# Mutations in a minibinder against a Weeksellaceae four-helix bundle protein

The target is a four-helix bundle protein from Weeksellaceae, or possibly one domain of it.

Target sequence: MNKIKINLDKSNLNAIVYILMNFEIPVEASNFAFKALLSICEDVCIKLEKKAITERKNTKNFNISLKYFEAFALENVLRLFLDQNNEEHYILNSARLVANQINAKL

Starting minibinder sequence: SEERERTRAFIQAMAEATKGMSPEELKQAAKEHGVDLDKLLAEGGLKAFKKLAKSVSDEAFLIVFQYLTKLSQLSN

A model of the two together, with the target as the first chain:
């Protein structure tokens, strides 16, 4: 099973956690396949929250290692979030950063 | 690093190949990887899928997910 490493700082990580905790499925995407990805992302969110606690005093970038299926699910959810939101915010920039890193490594 | 690149290339080829497969072909491919998709859908909701995702190869995961995607498209 392949591992995907993403590199980010604690602010980026907190933004991703925020997205995952607050994401709402649009009606047109409410199908079993996408719900399955969101179910995986619930576990990913727990992993990220634990990492955020571990890195709470770290002012530098760090790596998070994701299994292939975790990275796959996270990128898809972040892409759907980005499709629904076109504002220029740090949160959107963090989503783009992470999704782009995953895409380059899948 | 070279071994990692060969593995990534193989997975990418699998992802592309599965896009062109029929639901029947995907079900057979999943069975060849030890996954009974009829049983998964009959017994499992999202919990069963998540448990499966943690235990199967990357190839099997792609096959299963592509099957779910095609079923979702047919039902909508």
């Amino acid at each position: 099973m392949n591992k995907i490493k993403i590199n980010l700082d604690k602010s980026n990580l907190n933004a991703i956690v925020y997205i995952l905790m607050n994401f709402e499925i649009p009606v047109e995407a409410s199908n079993f396949a996408f719900k399955a990805l969101l179910s995986i992302c619930e576990d990913v969110c727990i992993k990220l929250e634990k990492k955020a606690i571990t890195e709470r005093k770290n002012t530098k970038n760090f790596n998070i290692s994701l299994k292939y299926f975790e990275a796959f699910a996270l990128e898809n959810v972040l892409r759907l979030f980005l499709d629904q939101n076109n504002e220029e915010h740090y949160i959107l920039n963090s989503a783009r950063l992470v999704a782009n890193q995953i895409n380059a490594k899948l | 690093s070279e071994e990692r690149e060969r593995t990534r290339a193989f997975i990418q080829a699998m992802a592309e190949a599965t896009k062109g497969m029929s639901p029947e072909e995907l079900k057979q491919a999943a069975k060849e990887h030890g996954v009974d998709l009829d049983k998964l859908l009959a017994e499992g909701g999202l919990k069963a899928f998540k448990k499966l995702a943690k235990s199967v190869s990357d190839e099997a995961f792609l096959i299963v997910f592509q099957y779910l995607t095609k079923l979702s498209q047919l039902s909508n």

All structures and effects described here are computational predictions, and none has been confirmed by experiment.

## p.Lys47Glu

The mutation p.Lys47Glu is expected to leave affinity about the same as in the parent, meaning the best design so far, which here is the starting sequence. Position 47 lies in binder helix 4, and neither lysine nor glutamate makes a steady contact with the target, which probably explains why a charge reversal is tolerated. The binder's Lys50 gains a contact with target Ile40, to no evident benefit. The parent is retained.

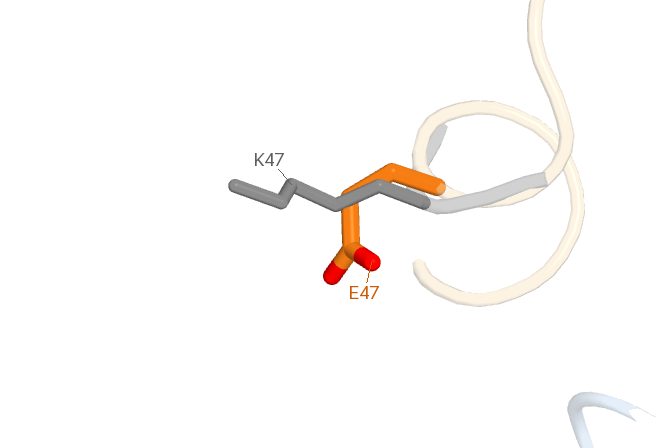
The site of p.Lys47Glu has no target residue near enough to draw; close-ups show the old side chain in gray, the new one in orange and target residues in blue. Throughout, dashed lines are the polar contacts of just the one model drawn; the discussion ignores those that don't recur across predictions.

## p.Lys54Phe

A large reduction in affinity is expected from p.Lys54Phe. In the parent, this helix 4 lysine forms a salt bridge with target Asp43 and rests against target Phe69. Lysine suits such a site because it pairs a charged tip with a hydrocarbon stem. Phenylalanine offers only the nonpolar part, so the lost charge pair is a plausible cause, although the variant cannot be placed reliably on the target. Lys54 stays.

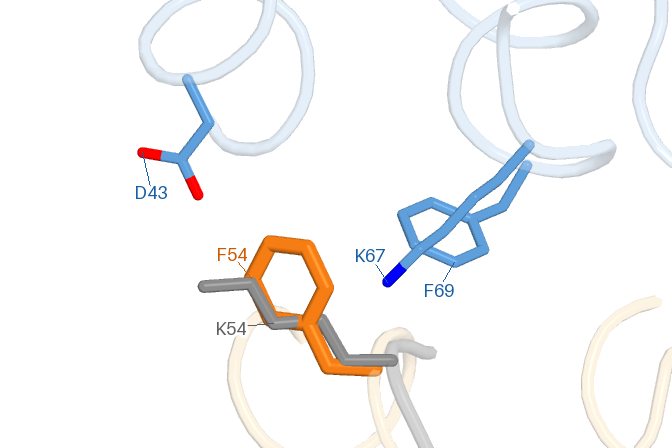
The mutation p.Lys54Phe is shown with target Asp43, Lys67 and Phe69.

## p.Leu68Asp

The p.Leu68Asp variant is expected to have much lower affinity. The binder's Leu68, in helix 5, lies against target Phe32 and Ala33. Aspartate is shorter, and its charge is costly to shield from water beside nonpolar groups. That mismatch may be why no dependable binding arrangement emerges, and the mutation is discarded.

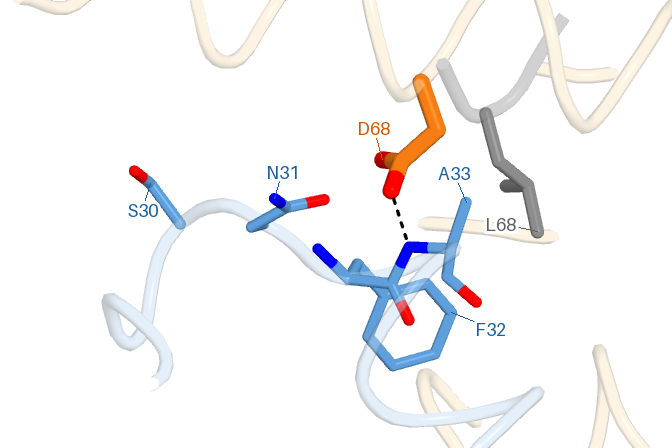
Target Ser30, Asn31, Phe32 and Ala33 are drawn with p.Leu68Asp.

## p.Ala15Arg

In binder helix 1, p.Ala15Arg is expected to enhance affinity. Alanine has no lasting contact with the target, whereas arginine reaches target Phe72. Its long stem and flat guanidinium group are well suited to lying against an aromatic ring, and this added contact probably accounts for the gain. The variant becomes the parent.

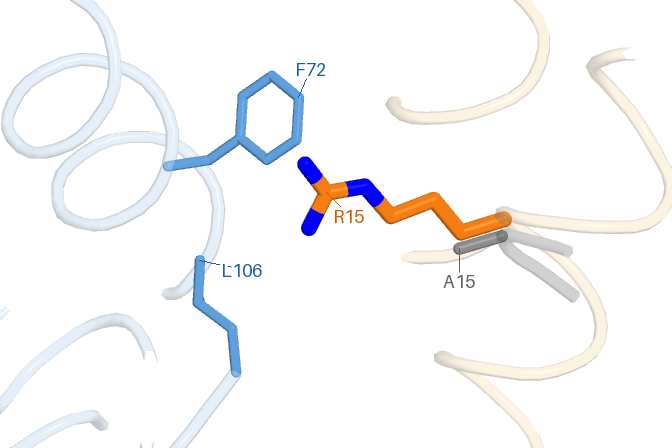
The mutation p.Ala15Arg appears with target Phe72 and Leu106.

## p.Leu62Lys

With p.Leu62Lys, affinity is expected to fall sharply. The helix 5 leucine touches both Tyr68 and Phe72 of the target, but lysine keeps only Tyr68. Helix 1 also changes partners: binder Arg8 loses target Lys105 and Leu106, and binder Ile11 loses target Tyr68, while binder Glu3 meets target Arg96 and binder Thr7 meets target Arg79 and Asp83. This suggests that replacing a branched nonpolar side chain with a charged one disturbs the fit well beyond the site itself. Leu62 is kept.

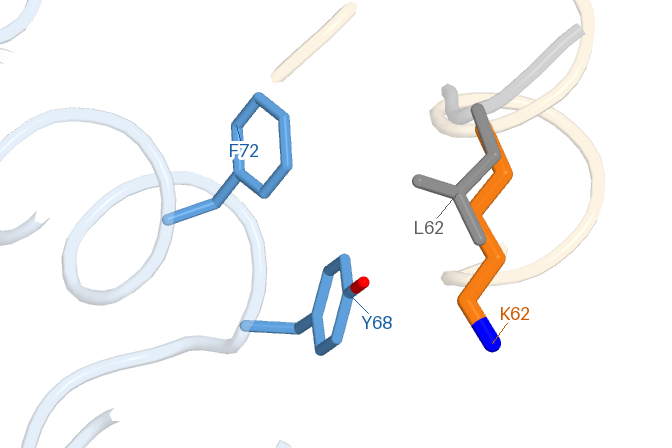
Target Tyr68 and Phe72 are shown beside p.Leu62Lys.

## p.Thr7Glu

No appreciable change in affinity is expected from p.Thr7Glu. Threonine and glutamate alike only graze target Asn2 from binder helix 1, so the added charge appears to have little to act on. The parent is unchanged.

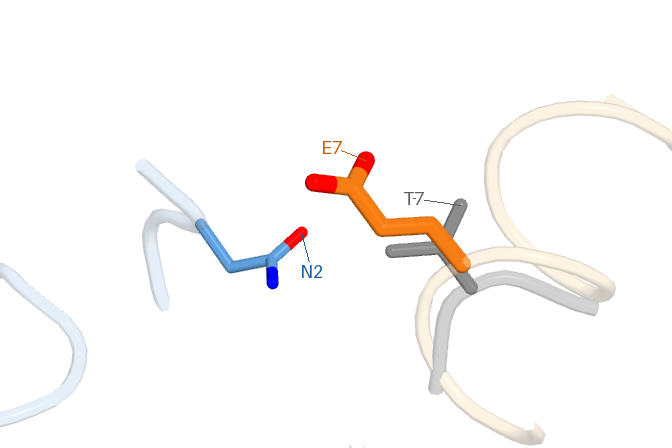
The mutation p.Thr7Glu is drawn with target Asn2.

## p.Phe49Met, p.Lys50Val and p.Leu71Val

Together, p.Phe49Met, p.Lys50Val and p.Leu71Val are expected to reduce affinity greatly. In binder helix 4, Phe49 covers target Ala36 and Ile40, while methionine retains only Ala36. The binder's Lys50 makes hydrogen bonds to the backbone and side chain of target Ser39 and a salt bridge with target Asp43. A valine side chain can form none of these and merely leans on Ser39.

In helix 5, shortening Leu71 removes its contact with target Phe32, and binder Ser72 also loses a hydrogen bond to the backbone of target Ala33. Every mutated site gives something up, so the decline cannot be assigned to one of them. None is carried forward.

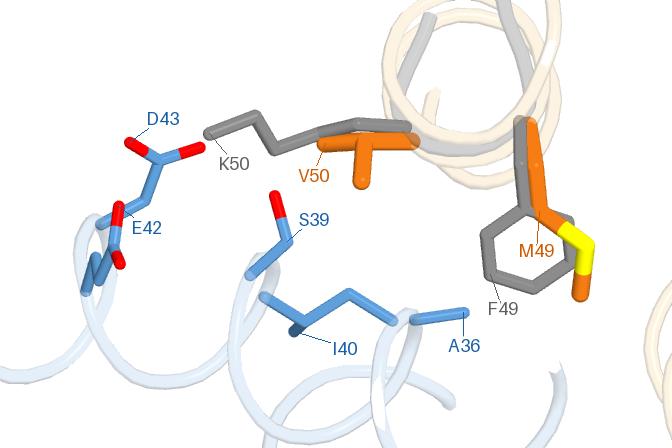
The mutations p.Lys50Val and p.Phe49Met are shown with target Ala36, Ser39, Ile40, Glu42 and Asp43.

## p.Ser75Gln

The p.Ser75Gln variant is expected to match the parent in affinity, or nearly so. Near the end of binder helix 5, serine brushes target Ser30 and Phe32, and glutamine makes no stable contact at all. Those marginal contacts seem to contribute little. The parent remains in place.

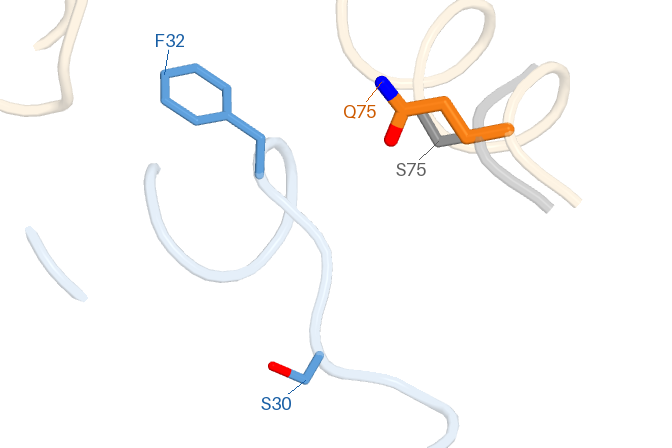
Target Ser30 and Phe32 accompany p.Ser75Gln.

## p.Leu46Met, p.Phe61Met and p.Phe65Asn

Combining p.Leu46Met, p.Phe61Met and p.Phe65Asn is expected to reduce affinity severely. In the parent, Leu46 of helix 4 sits against target Lys35 and Ala36. In helix 5, Phe61 contacts target Ile40, Phe69 and Phe72, and Phe65 contacts target Ala33, Leu37 and Phe72. The variant trades two rings on this hydrophobic surface for a flexible chain and a small polar amide, which could well weaken the packing. Its position on the target is too uncertain to describe new contacts, and the individual effects cannot be separated. All three mutations are dropped.

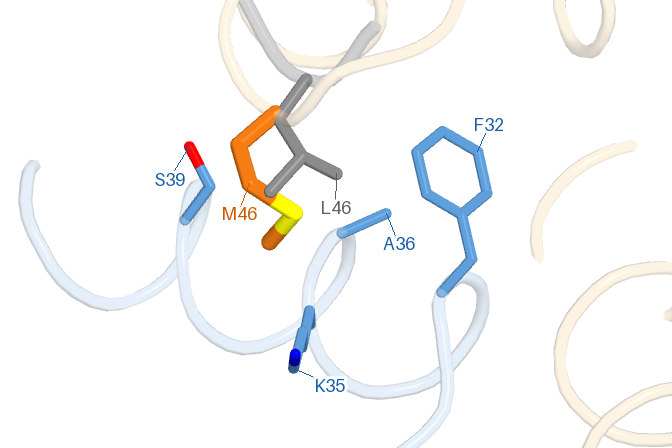
The mutation p.Leu46Met is shown with target Phe32, Lys35, Ala36 and Ser39.

## p.Gln12Ile, p.Phe49Met and p.Ser57Ile

Affinity is expected to drop steeply with p.Gln12Ile, p.Phe49Met and p.Ser57Ile. The parent's Gln12, in helix 1, touches target Leu106 and forms a hydrogen bond to its backbone, which an isoleucine side chain cannot do. Methionine again replaces the ring that covers target Ala36 and Ile40, while binder Ser57 lies in a loop and has no regular partner on the target. The variant yields no credible bound arrangement and is set aside. Both variants carrying p.Phe49Met fare poorly, but neither isolates it.

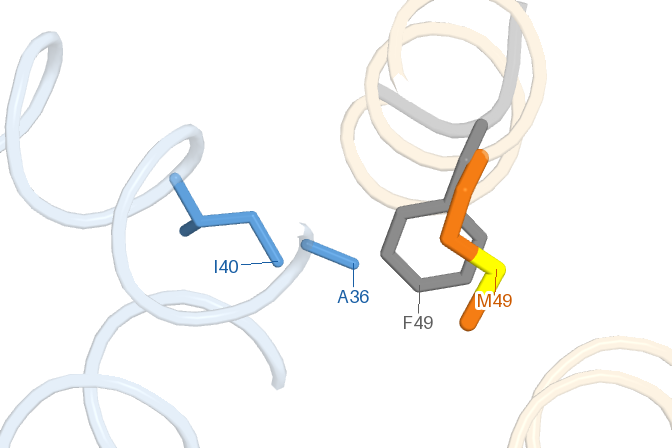
Target Ala36 and Ile40 are drawn with p.Phe49Met.

## p.Phe65Ser

On its own, p.Phe65Ser is expected to cause a large reduction in affinity. The binder's ring spans target Ala33, Leu37 and Phe72, a nonpolar patch that a small hydroxyl-bearing side chain cannot cover. As with the earlier variant containing asparagine here, the complex is not predicted with confidence. This single mutation supports the inference that position 65 needs hydrophobic bulk, and Phe65 is retained.

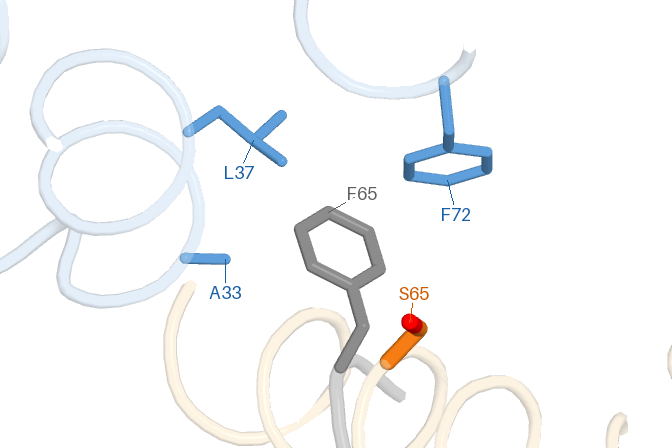
The p.Phe65Ser variant is laid onto the earlier design's pose, with target Ala33, Leu37 and Phe72.

## p.Phe61Leu

The mutation p.Phe61Leu is expected to reduce affinity substantially. The parent's phenylalanine fits against target Ile40, Phe69 and Phe72, whereas the leucine variant has no reliable placement. Because leucine is also nonpolar, hydrophobicity alone appears insufficient. The size and flat shape of the ring probably matter among these aromatic neighbors, a reading consistent with the earlier methionine variant. Phe61 stays.

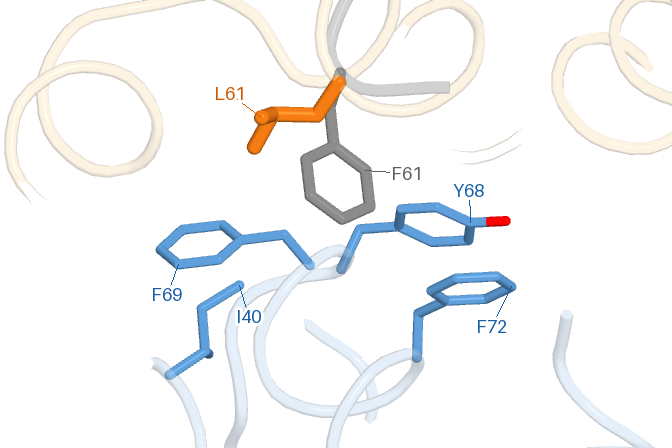
The mutation p.Phe61Leu is shown with target Ile40, Tyr68, Phe69 and Phe72.

## p.Thr69Val

An enhancement of affinity is expected from p.Thr69Val. Threonine in binder helix 5 makes only glancing contact with target Ala33, while valine packs against it. The two side chains have nearly the same shape, with a methyl group replacing the hydroxyl, so the gain likely comes from a better chemical match to the nonpolar alanine. This variant, which also carries Arg15, becomes the parent.

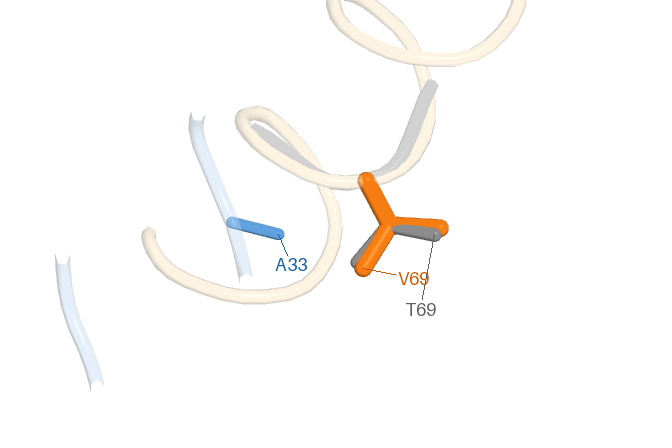
Target Ala33 is shown beside p.Thr69Val.

## p.Phe10Ser, p.Ile11Asn and p.Pro23Leu

The variant with p.Phe10Ser, p.Ile11Asn and p.Pro23Leu is expected to enhance affinity. Binder positions 10, in helix 1, and 23, in helix 2, make no steady target contact before or after mutation, and Asn11 lies against target Tyr68 as isoleucine did. Elsewhere, binder Leu46 and Leu68 gain contacts with target Phe32, while binder Asp58 loses its contact with target Met1 and its hydrogen bonds to target Asn2. A small shift in how the binder sits may be involved, but the contacts do not clearly explain the gain or single out a mutation. All three pass into the new parent.

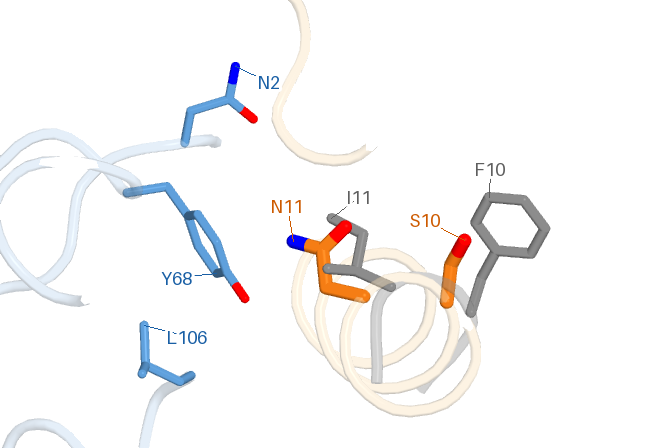
The mutations p.Ile11Asn and p.Phe10Ser appear with target Asn2, Tyr68 and Leu106.

## p.Thr7Glu, p.Ala17Lys and p.Lys47Glu

Affinity is expected to hold roughly steady with p.Thr7Glu, p.Ala17Lys and p.Lys47Glu. In binder helix 1, position 7 still only skims target Asn2, and position 17 stays clear of the target with either side chain. In helix 4, Glu47 comes just within reach of target Ser39. These peripheral sites seem to tolerate charge, as both glutamates did singly. The parent is kept.

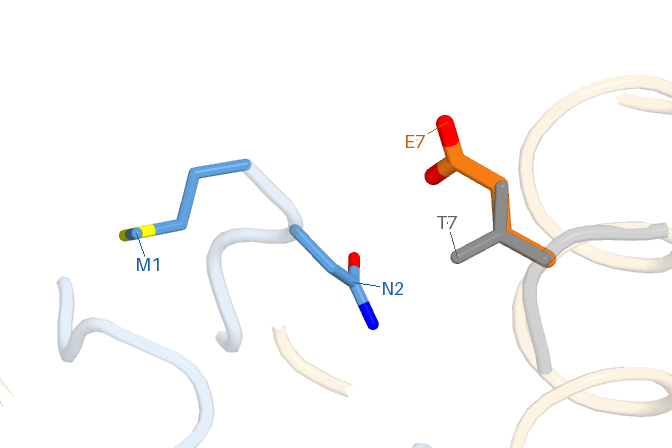
The mutation p.Thr7Glu is drawn with target Met1 and Asn2.

## p.Gln73Glu

For p.Gln73Glu, the expected affinity is essentially unchanged. Neither side chain has a persistent target contact from this position in binder helix 5, so the new negative charge presumably finds nothing there to attract or repel. The mutation is not adopted.

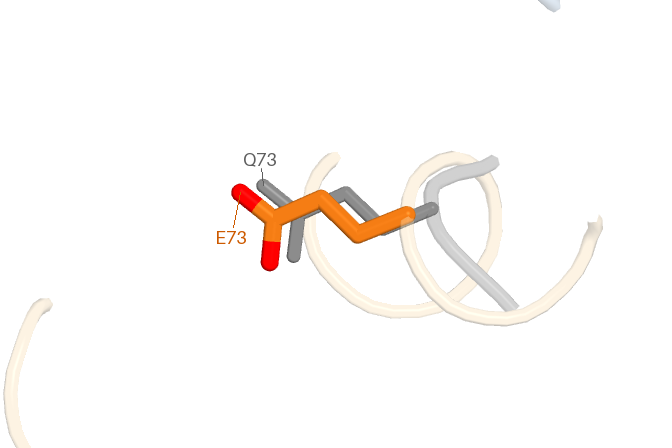
The site of p.Gln73Glu is shown alone, with no target residue close enough to draw.

## p.Phe49Val, p.Phe61Tyr and p.Leu62Ile

The combination of p.Phe49Val, p.Phe61Tyr and p.Leu62Ile is expected to reduce affinity markedly. Binder Val49 touches target Phe32 in place of Ala36 and Ile40. Binder Tyr61 keeps target Phe69 and Phe72 but exchanges Ile40 for Tyr68. Binder Ile62, like the lysine tried earlier, holds target Tyr68 and loses Phe72, and binder Arg15 loses that ring too. Reduced coverage of target Ile40 and Phe72 is a plausible explanation, though no one mutation can be blamed. The parent stands.

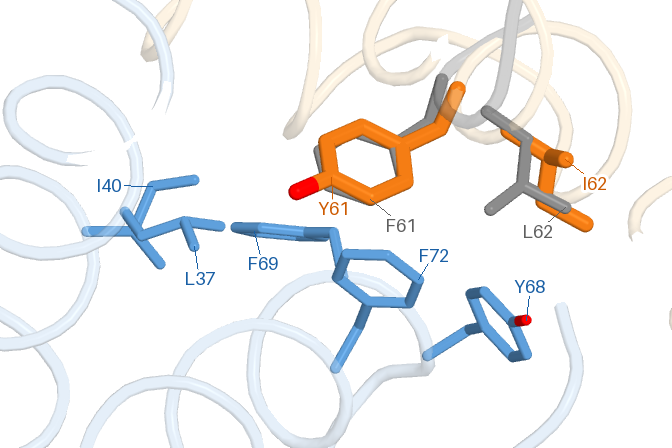
The mutations p.Phe61Tyr and p.Leu62Ile are shown with target Leu37, Ile40, Tyr68, Phe69 and Phe72.

## The resulting design

The best design overall carries p.Phe10Ser, p.Ile11Asn, p.Ala15Arg, p.Pro23Leu and p.Thr69Val.

Final sequence: SEERERTRASNQAMREATKGMSLEELKQAAKEHGVDLDKLLAEGGLKAFKKLAKSVSDEAFLIVFQYLVKLSQLSN

It is expected to have far higher affinity than the starting design, and its interface is predicted with confidence. In this complex, binder Arg15 contacts target Phe72 and Leu106 and forms a hydrogen bond to target Tyr68. The contact seen earlier between binder Val69 and target Ala33 is not among the main final contacts, which leaves its role less certain.

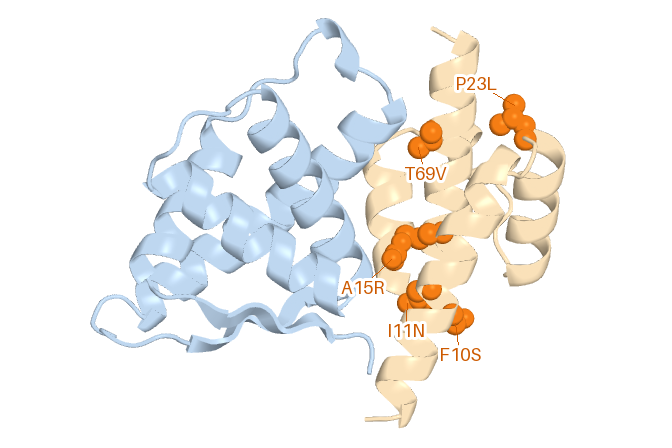
The whole final complex is shown with the target in pale blue, the binder in pale orange and the side chains that differ from the start as orange spheres.

## What the target wants from a binder

The predictions favor close nonpolar packing from binder helix 5. They call for phenylalanine at position 61 against target Ile40, Phe69 and Phe72, and at position 65 against target Ala33, Leu37 and Phe72. Leucine suits position 62, across target Tyr68 and Phe72, and position 68, beside target Phe32 and Ala33. Valine is preferred to threonine at binder position 69, and arginine to alanine at position 15, where it reaches target Phe72.

In binder helix 4, the predictions favor Lys54 paired with target Asp43. They also support keeping Lys50 for target Ser39 and Asp43, and Leu46 and Phe49 for the surface around target Ala36, although these three were changed only alongside other mutations.

The changes to avoid are smaller side chains at binder positions 61 and 65, charges at 62 and 68, and an aromatic replacement for Lys54. The substitutions tried at peripheral binder positions 7, 17, 47, 73 and 75 are tolerated but bring no expected gain in affinity.